The target was bacterial peptide deformylase.

Target sequence: MAILQVARMGHPVLRIVAEPVSPVELASDAFQRFCDDLYESMIDQDGLGLAAPQVHVSQRVAVFQLDRDEDPMFLINPVITPISEVRAFGYEGCLSVPELRGRVERWVDIRVDALDRDGEPFAFEAHGWAARVVQHECDHLDGVLYVDRAQVGSLAFLKEFRRYGPPIGGDEDEDEEDEDEEEDEDSEE

Starting minibinder: RRNFEGLDPDELPEEDRAEWRDQQWELLRELLTAERAALREYREHGSEAARAAAIALEERLAANPTI

A model of the two together, with the target as the first chain:
């Protein structure tokens, strides 16, 4: 098992449209070792997801995990379909864009069709944050970084984000509704 | 038990990073559970308060782990 290096924004590999994984490659031991290394690299960086282009491999592979007690989910050759018209802004970060957060609009409700790491077709629905994670990772497969979609003026360093709150839109309606309330949960300023 | 929410793991002593990591996974599960409930309430009843609550939970998630 190896910890793979994460490419940072500016590296050309992050801008290439990744190639589908072929059936021959899916059947290989090398591909299974790559899948293991990708997951271990995500965990090493304390990430919720990681895409193959981020580790210098221009293939349509991503992994994510949203519960430690569940197996990670591998997405090979994924296709995303929105299943409602609801969209929401939310702040994102990326291992390839260290220290930053930015506000991005995503579909709230999606269907994902993919192969698992053994090449078997599967599909699922994702909603809310889970949908955001999947869309974020699949963007990497198309050479798209979240900063390409980020609302102008929303970028912030994580420490300032934690201390002063999001630059735009994060808590404006919620804070106004809660101005008479004594509980601000965690540094939402 | 010390609360590590929002802290930078690179600024913590190595012996505290495992507990920081455990707390991040616990927080993620708690917030995703609450978000699912809020999104369901929004979809079933049209509650804008439930939608706003889901957005606030996503913002709290974004302040901690990197996607």
């Amino acid at each position: 098992m190896a910890i793979l290096q994460v490419a940072r924004m500016g590296h050309p590999v992050l801008r290439i449209v990744a190639e589908p994984v072929s059936p021959v490659e899916l059947a290989s031991d090398a591909f299974q070792r790559f899948c293991d290394d990708l997951y271990e690299s995500m965990i090493d960086q304390d990430g919720l997801g990681l895409a193959a282009p981020q580790v210098h491999v221009s293939q349509r592979v991503a992994v994510f995990q949203l519960d430690r007690d569940e197996d990670p989910m591998f997405l090979i050759n994924p296709v995303i379909t929105p299943i409602s018209e609801v969209r929401a802004f939310g702040y994102e970060g990326c291992l390839s864009v260290p220290e930053l957060r930015g506000r991005v609009e995503r579909w709230v409700d999606i269907r994902v069709d993919a192969l698992d790491r053994d090449g078997e077709p599967f599909a699922f629905e994702a909603h809310g944050w889970a949908a955001r994670v999947v869309q974020h990772e699949c963007d990497h497969l198309d050479g798209v970084l979240y900063v390409d979609r980020a609302q102008v003026g929303s970028l912030a360093f994580l420490k300032e984000f934690r201390r002063y709150g999001p630059p735009i839109g994060g808590d404006e309606d919620e804070d106004e509704e809660d101005e008479d309330e004594e509980e601000d949960e965690d540094s939402e300023e | 038990r010390r609360n590590f929410e929002g802290l930078d793991p690179d600024e913590l002593p190595e012996e505290d990073r495992a507990e920081w990591r455990d707390q991040q996974w616990e927080l993620l599960r708690e917030l995703l559970t609450a978000e699912r409930a809020a999104l369901r309430e929004y979809r079933e009843h049209g509650s804008e308060a439930a939608r706003a609550a889901a957005i606030a939970l996503e913002e709290r998630l974004a302040a901690n782990p990197t996607i």

All structures and effects on binding were computed, not measured.

The first mutant changed the binder's E to K at position 35 and L to V at position 61, and predicted binding was much weaker. E35 had rested against target G128 and W129, hydrogen-bonding to the latter's backbone. Lysine held no lasting contact, valine still met W129, and the binder shifted. Losing the hydrogen-bond acceptor may have mattered, but neither change was tested alone.

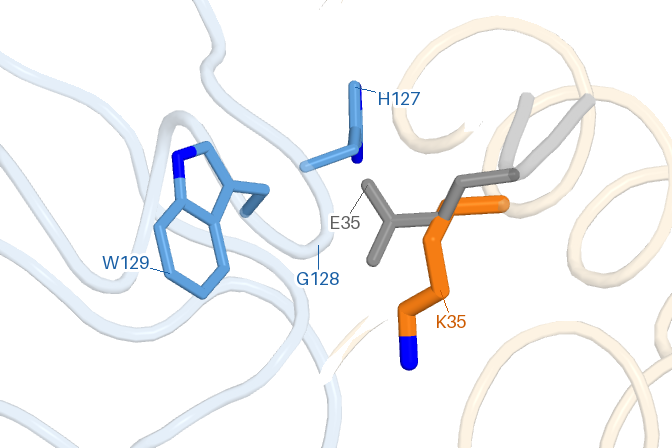
E to K at position 35 beside target H127, G128 and W129, with the old side chain gray, the new one orange and target residues blue. The close-ups each come from a single predicted structure, whose polar contacts are dashed; the description keeps to bonds found in a majority of the models.

Changing D to E at position 22 and Y to L at position 42 greatly weakened predicted binding. D22 had formed a salt bridge with target R68, whereas Y42 had no consistent partner. The mutant could not be placed reliably, leaving the cause unclear.

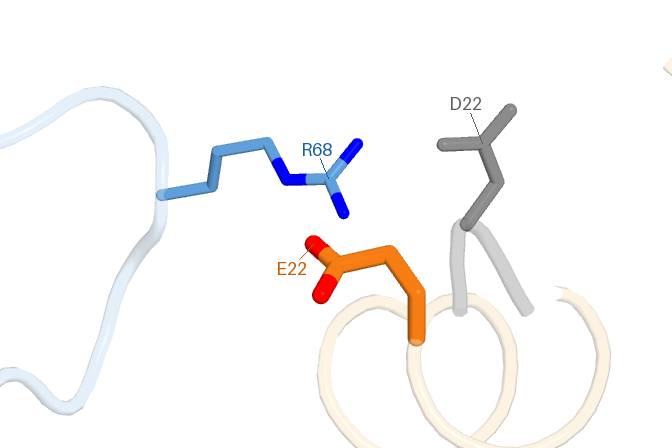
D to E at position 22 near target R68, superimposed on the earlier design's pose.

With A to R at position 52, predicted binding was stronger, and this mutant became the best design so far. Neither residue engaged the target steadily, so direct contacts did not explain the gain. Longer-range attraction to the target's acidic tail was one possibility.

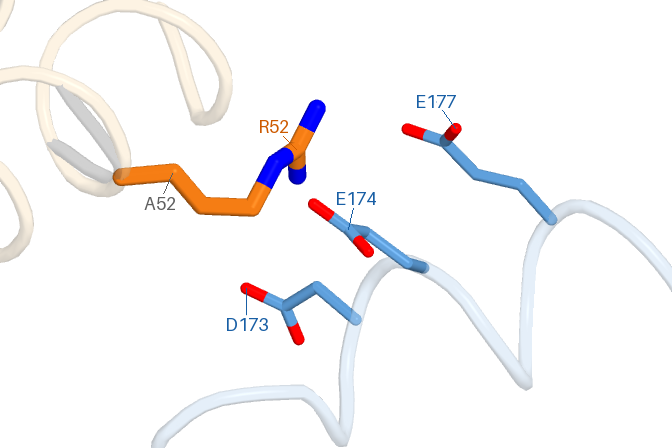
A to R at position 52, with target D173, E174 and E177.

Combining R to Y at position 17 with E to R at position 59 made predicted binding much weaker. Tyrosine added a hydrogen bond to target D46, while arginine, like the glutamate before it, only grazed the target's tail. Binder A63 lost its packing against target F161, which may have contributed.

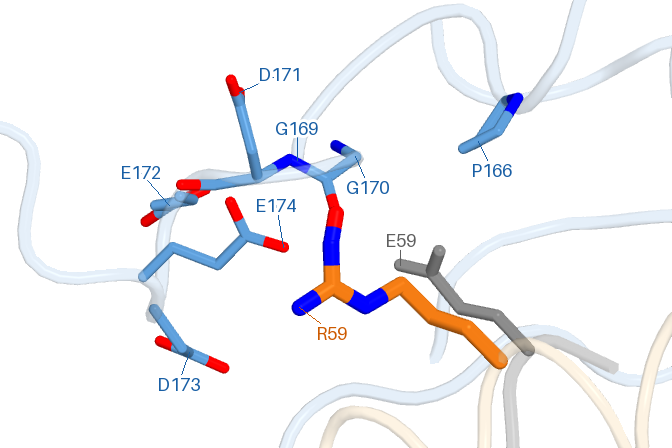
E to R at position 59, with target P166 and G169 through E174.

A change from A to E at position 53 left predicted binding about the same and was not kept. Neither side chain had a regular partner on the target.

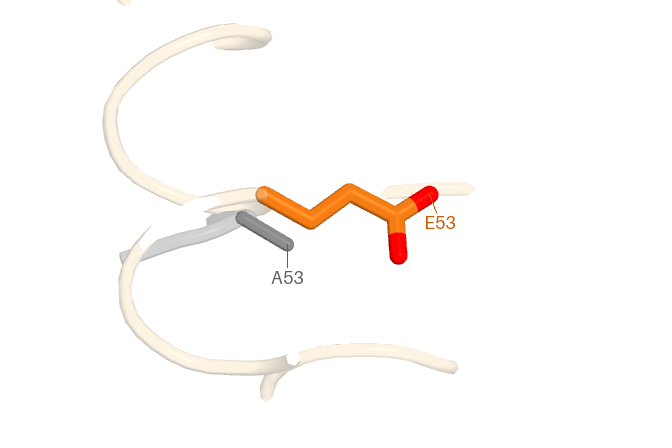
A to E at position 53, with no target residue near enough to draw.

On its own, R to Y at position 17 weakened predicted binding. Tyrosine again hydrogen-bonded to target D46, where arginine had made no stable contact. Despite new packing by the binder's last residues, its W25 lost target Q65 and D67, and its R43 lost target D109. The added bond apparently did not repay these disturbances.

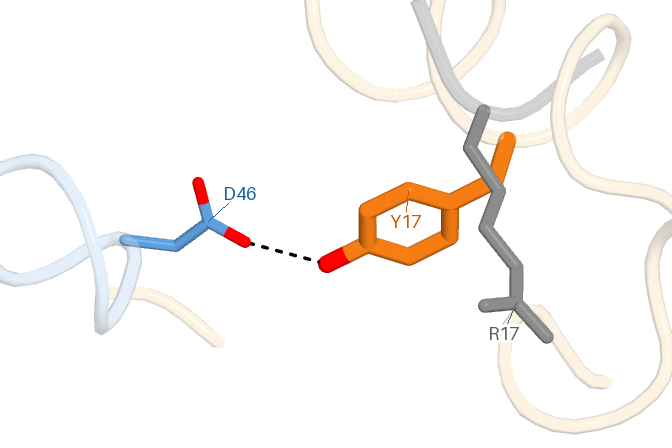
R to Y at position 17 beside target D46.

The next mutant carried E to W at position 35 and R to I at position 43, and its predicted binding was far weaker. The hydrophobic replacements removed the groups that had bonded to the backbone of target W129 and paired with target D109. No dependable arrangement emerged, and the two effects could not be separated.

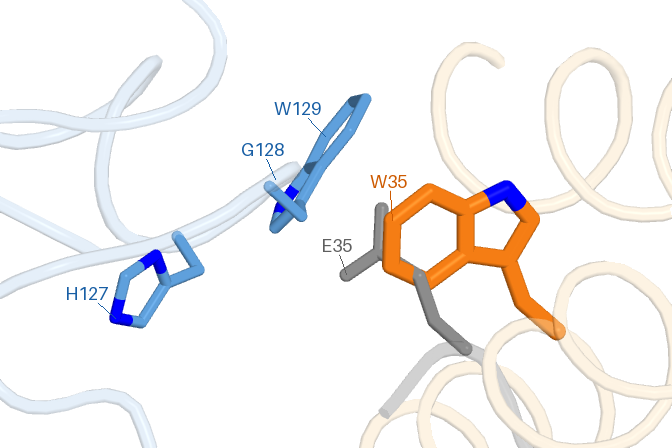
E to W at position 35, with target H127, G128 and W129.

After a change from N to W at position 64, predicted binding was weaker. N64 had made a backbone hydrogen bond to target R101, but tryptophan merely brushed R101 and R162. Its bulky ring apparently found no packing to compensate.

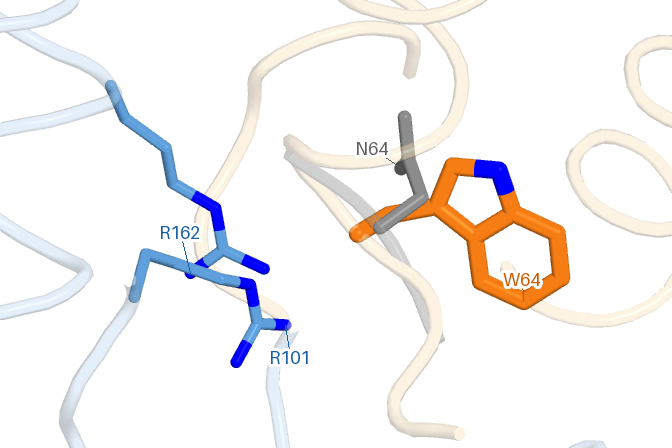
N to W at position 64 near target R101 and R162.

Pairing W to H at position 25 with N to K at position 64 gave much weaker predicted binding. W25 had lain across target L48 and Q65 through R68. The smaller histidine retained only R68, adding a hydrogen bond to target D46. Position 64 lost its bond to target R101, and binder L28 parted from target L66. Either change could have contributed.

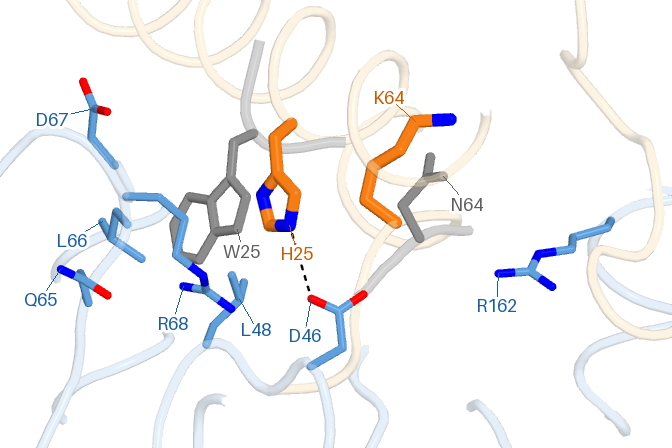
W to H at position 25 and N to K at position 64, with target D46, L48, Q65 through R68, and R162.

When D to R at position 22 accompanied N to Q at position 64, predicted binding weakened. Glutamine preserved the backbone bond to target R101, but the salt bridge to target R68 disappeared. Placing a positive charge near R68 was a plausible cost, though it was not isolated.

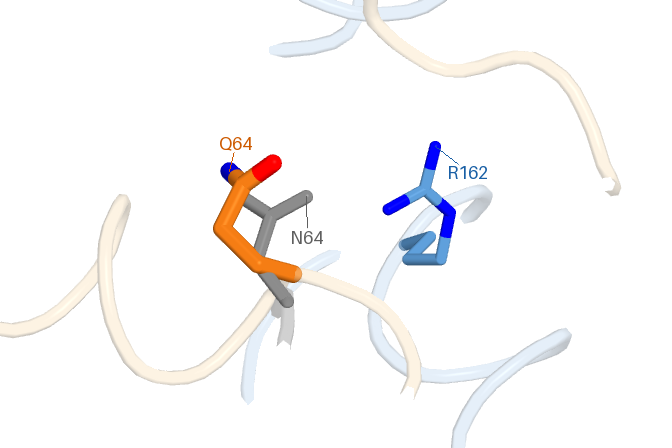
N to Q at position 64 near target R162.

Changing R to Q at position 43 and P to F at position 65 made predicted binding much stronger, and both joined R52 in the best design so far. Where proline had only skimmed the target, phenylalanine packed against its L48 and W129 and made a backbone hydrogen bond to its R101. Binder I67 also reached target L48, and binder E59 met target P166. Glutamine gave up the salt bridge to target D109, while binder W25, E58 and N64 lost their links to target L66, R132 and R101, respectively. Covering hydrophobic surface with an aromatic ring may have outweighed these losses, but the gain belonged to the pair.

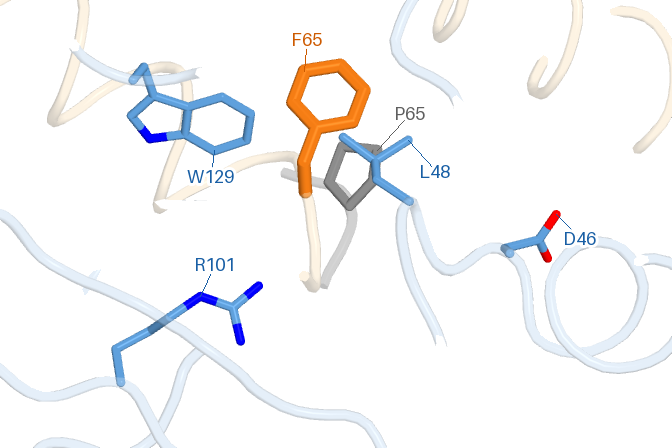
P to F at position 65 among target D46, L48, R101 and W129.

The mutant with L to E at position 7 showed similar predicted binding and was set aside. Both residues made only glancing contact with target R162, so the new charge produced no salt bridge.

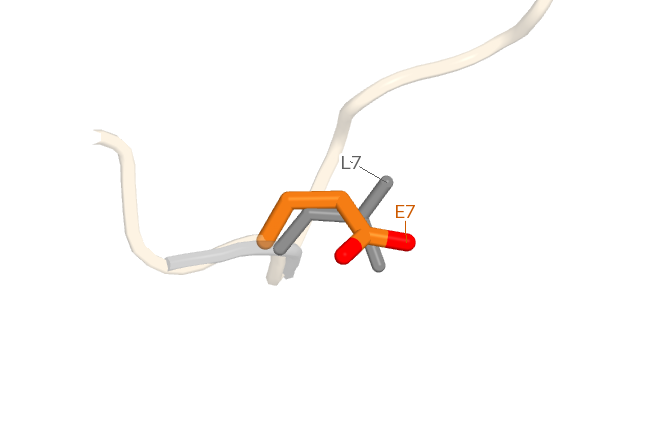
L to E at position 7, with no target residue close enough to show.

Together, E to V at position 59 and A to Q at position 63 made little difference to predicted binding. Valine kept target P166 and added F161, while glutamine retained alanine's contacts and added packing against target R162. The extra contacts brought no evident benefit, and neither change was retained.

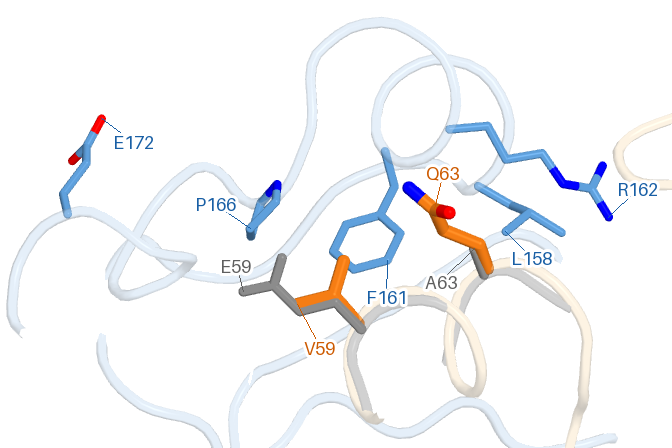
E to V at position 59 and A to Q at position 63, with target L158, F161, R162, P166 and E172.

With R to N at position 29 and E to N at position 59, predicted binding held level, and neither was adopted. Position 29 lost its salt bridges to target D67 and D69, while N59 stayed against target P166 and hydrogen-bonded to the backbone of P167. These effects may have cancelled, or each may have been small.

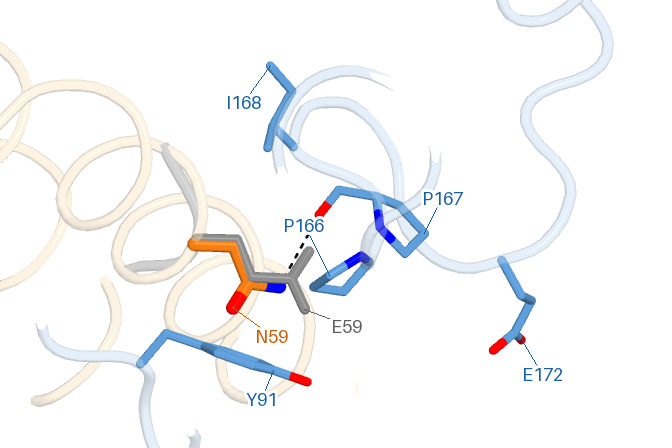
E to N at position 59, with target Y91, P166, P167, I168 and E172.

Changing R to K at position 51 scarcely altered predicted binding, and arginine stayed. Its salt bridge to target D171 gave way to a faint contact with target E174, suggesting that this bridge contributed little.

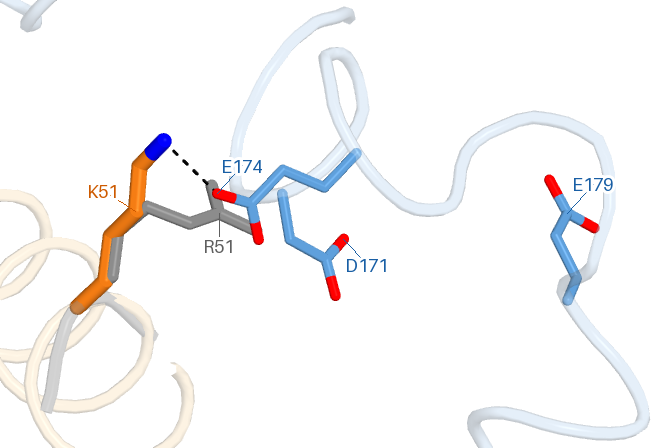
R to K at position 51 near target D171, E174 and E179.

Tested alone, D to E at position 22 left predicted binding essentially unchanged and was not carried forward. The longer acid lost the salt bridge to target R68 at no apparent cost. This pointed to position 42, or the combination, in the earlier double mutant, although the surrounding design had since changed.

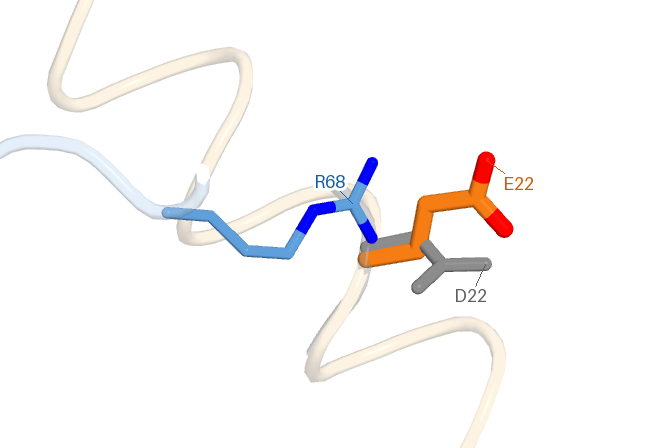
D to E at position 22 beside target R68.

For R to E at position 36 with Q to R at position 43, predicted binding was comparable to the best design so far, which stood. Position 36 lost its packing against target H127, while salt bridges returned between binder R43 and target D109 and between binder E58 and target R132. Tolerance of the restored arginine hinted that F65 drove the earlier gain, though the second change left this uncertain.

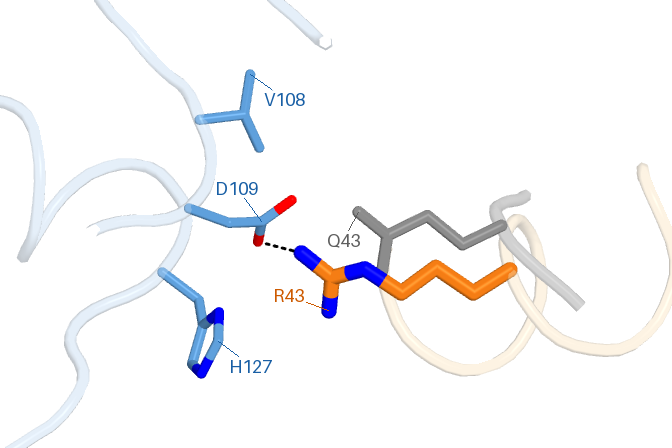
Q to R at position 43, with target V108, D109 and H127.

A change from R to L at position 21 had no appreciable effect on predicted binding and was dropped. Leucine could not maintain the salt bridge to target D46 and lay only loosely against D46 and R68, so that bridge appeared dispensable.

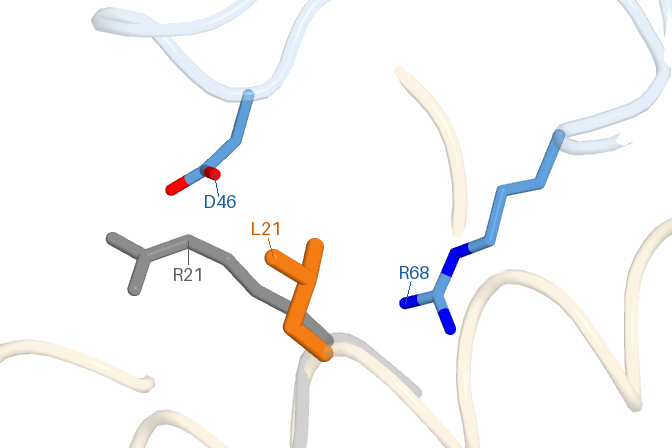
R to L at position 21 near target D46 and R68.

The best design overall carried A to R at position 52, R to Q at position 43 and P to F at position 65. Its interface was modelled with confidence, and its predicted binding was much stronger than at the start.

Final sequence: RRNFEGLDPDELPEEDRAEWRDQQWELLRELLTAERAALREYQEHGSEAARRAAIALEERLAANFTI

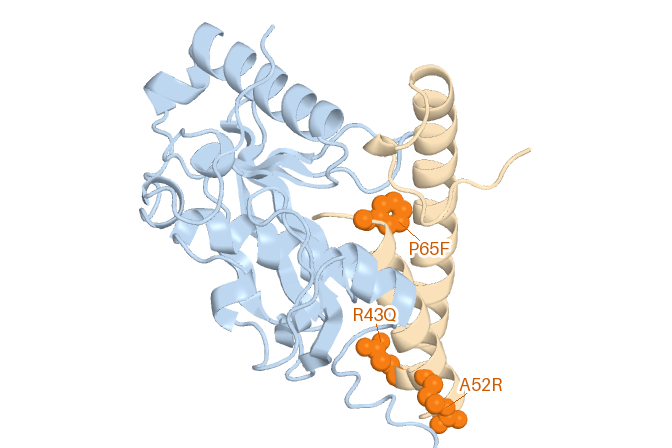
The final complex, with the target pale blue, the binder pale orange and the changed side chains as orange spheres.

The predictions favored a binder that covered target L48, L66 and W129 with aromatic residues at positions 25 and 65 and aliphatic ones at 28, 32, 61 and 67. Around this core, binder E35 bonded to the backbone of target W129, and the backbone of binder positions 62, 63 and 65 to 67 engaged target R101, R162, L48 and G93. Arginine was favored at position 52, possibly for its charge.

Salt bridges from binder positions 21, 22, 29, 43 and 51 appeared individually expendable, and an added hydrogen bond did not guarantee stronger predicted binding. The predictions argued against tyrosine at 17 and tryptophan at 64. On the less direct evidence of paired changes, they also discouraged replacing binder W25, E35 or Y42, or placing arginine at 22 or 59.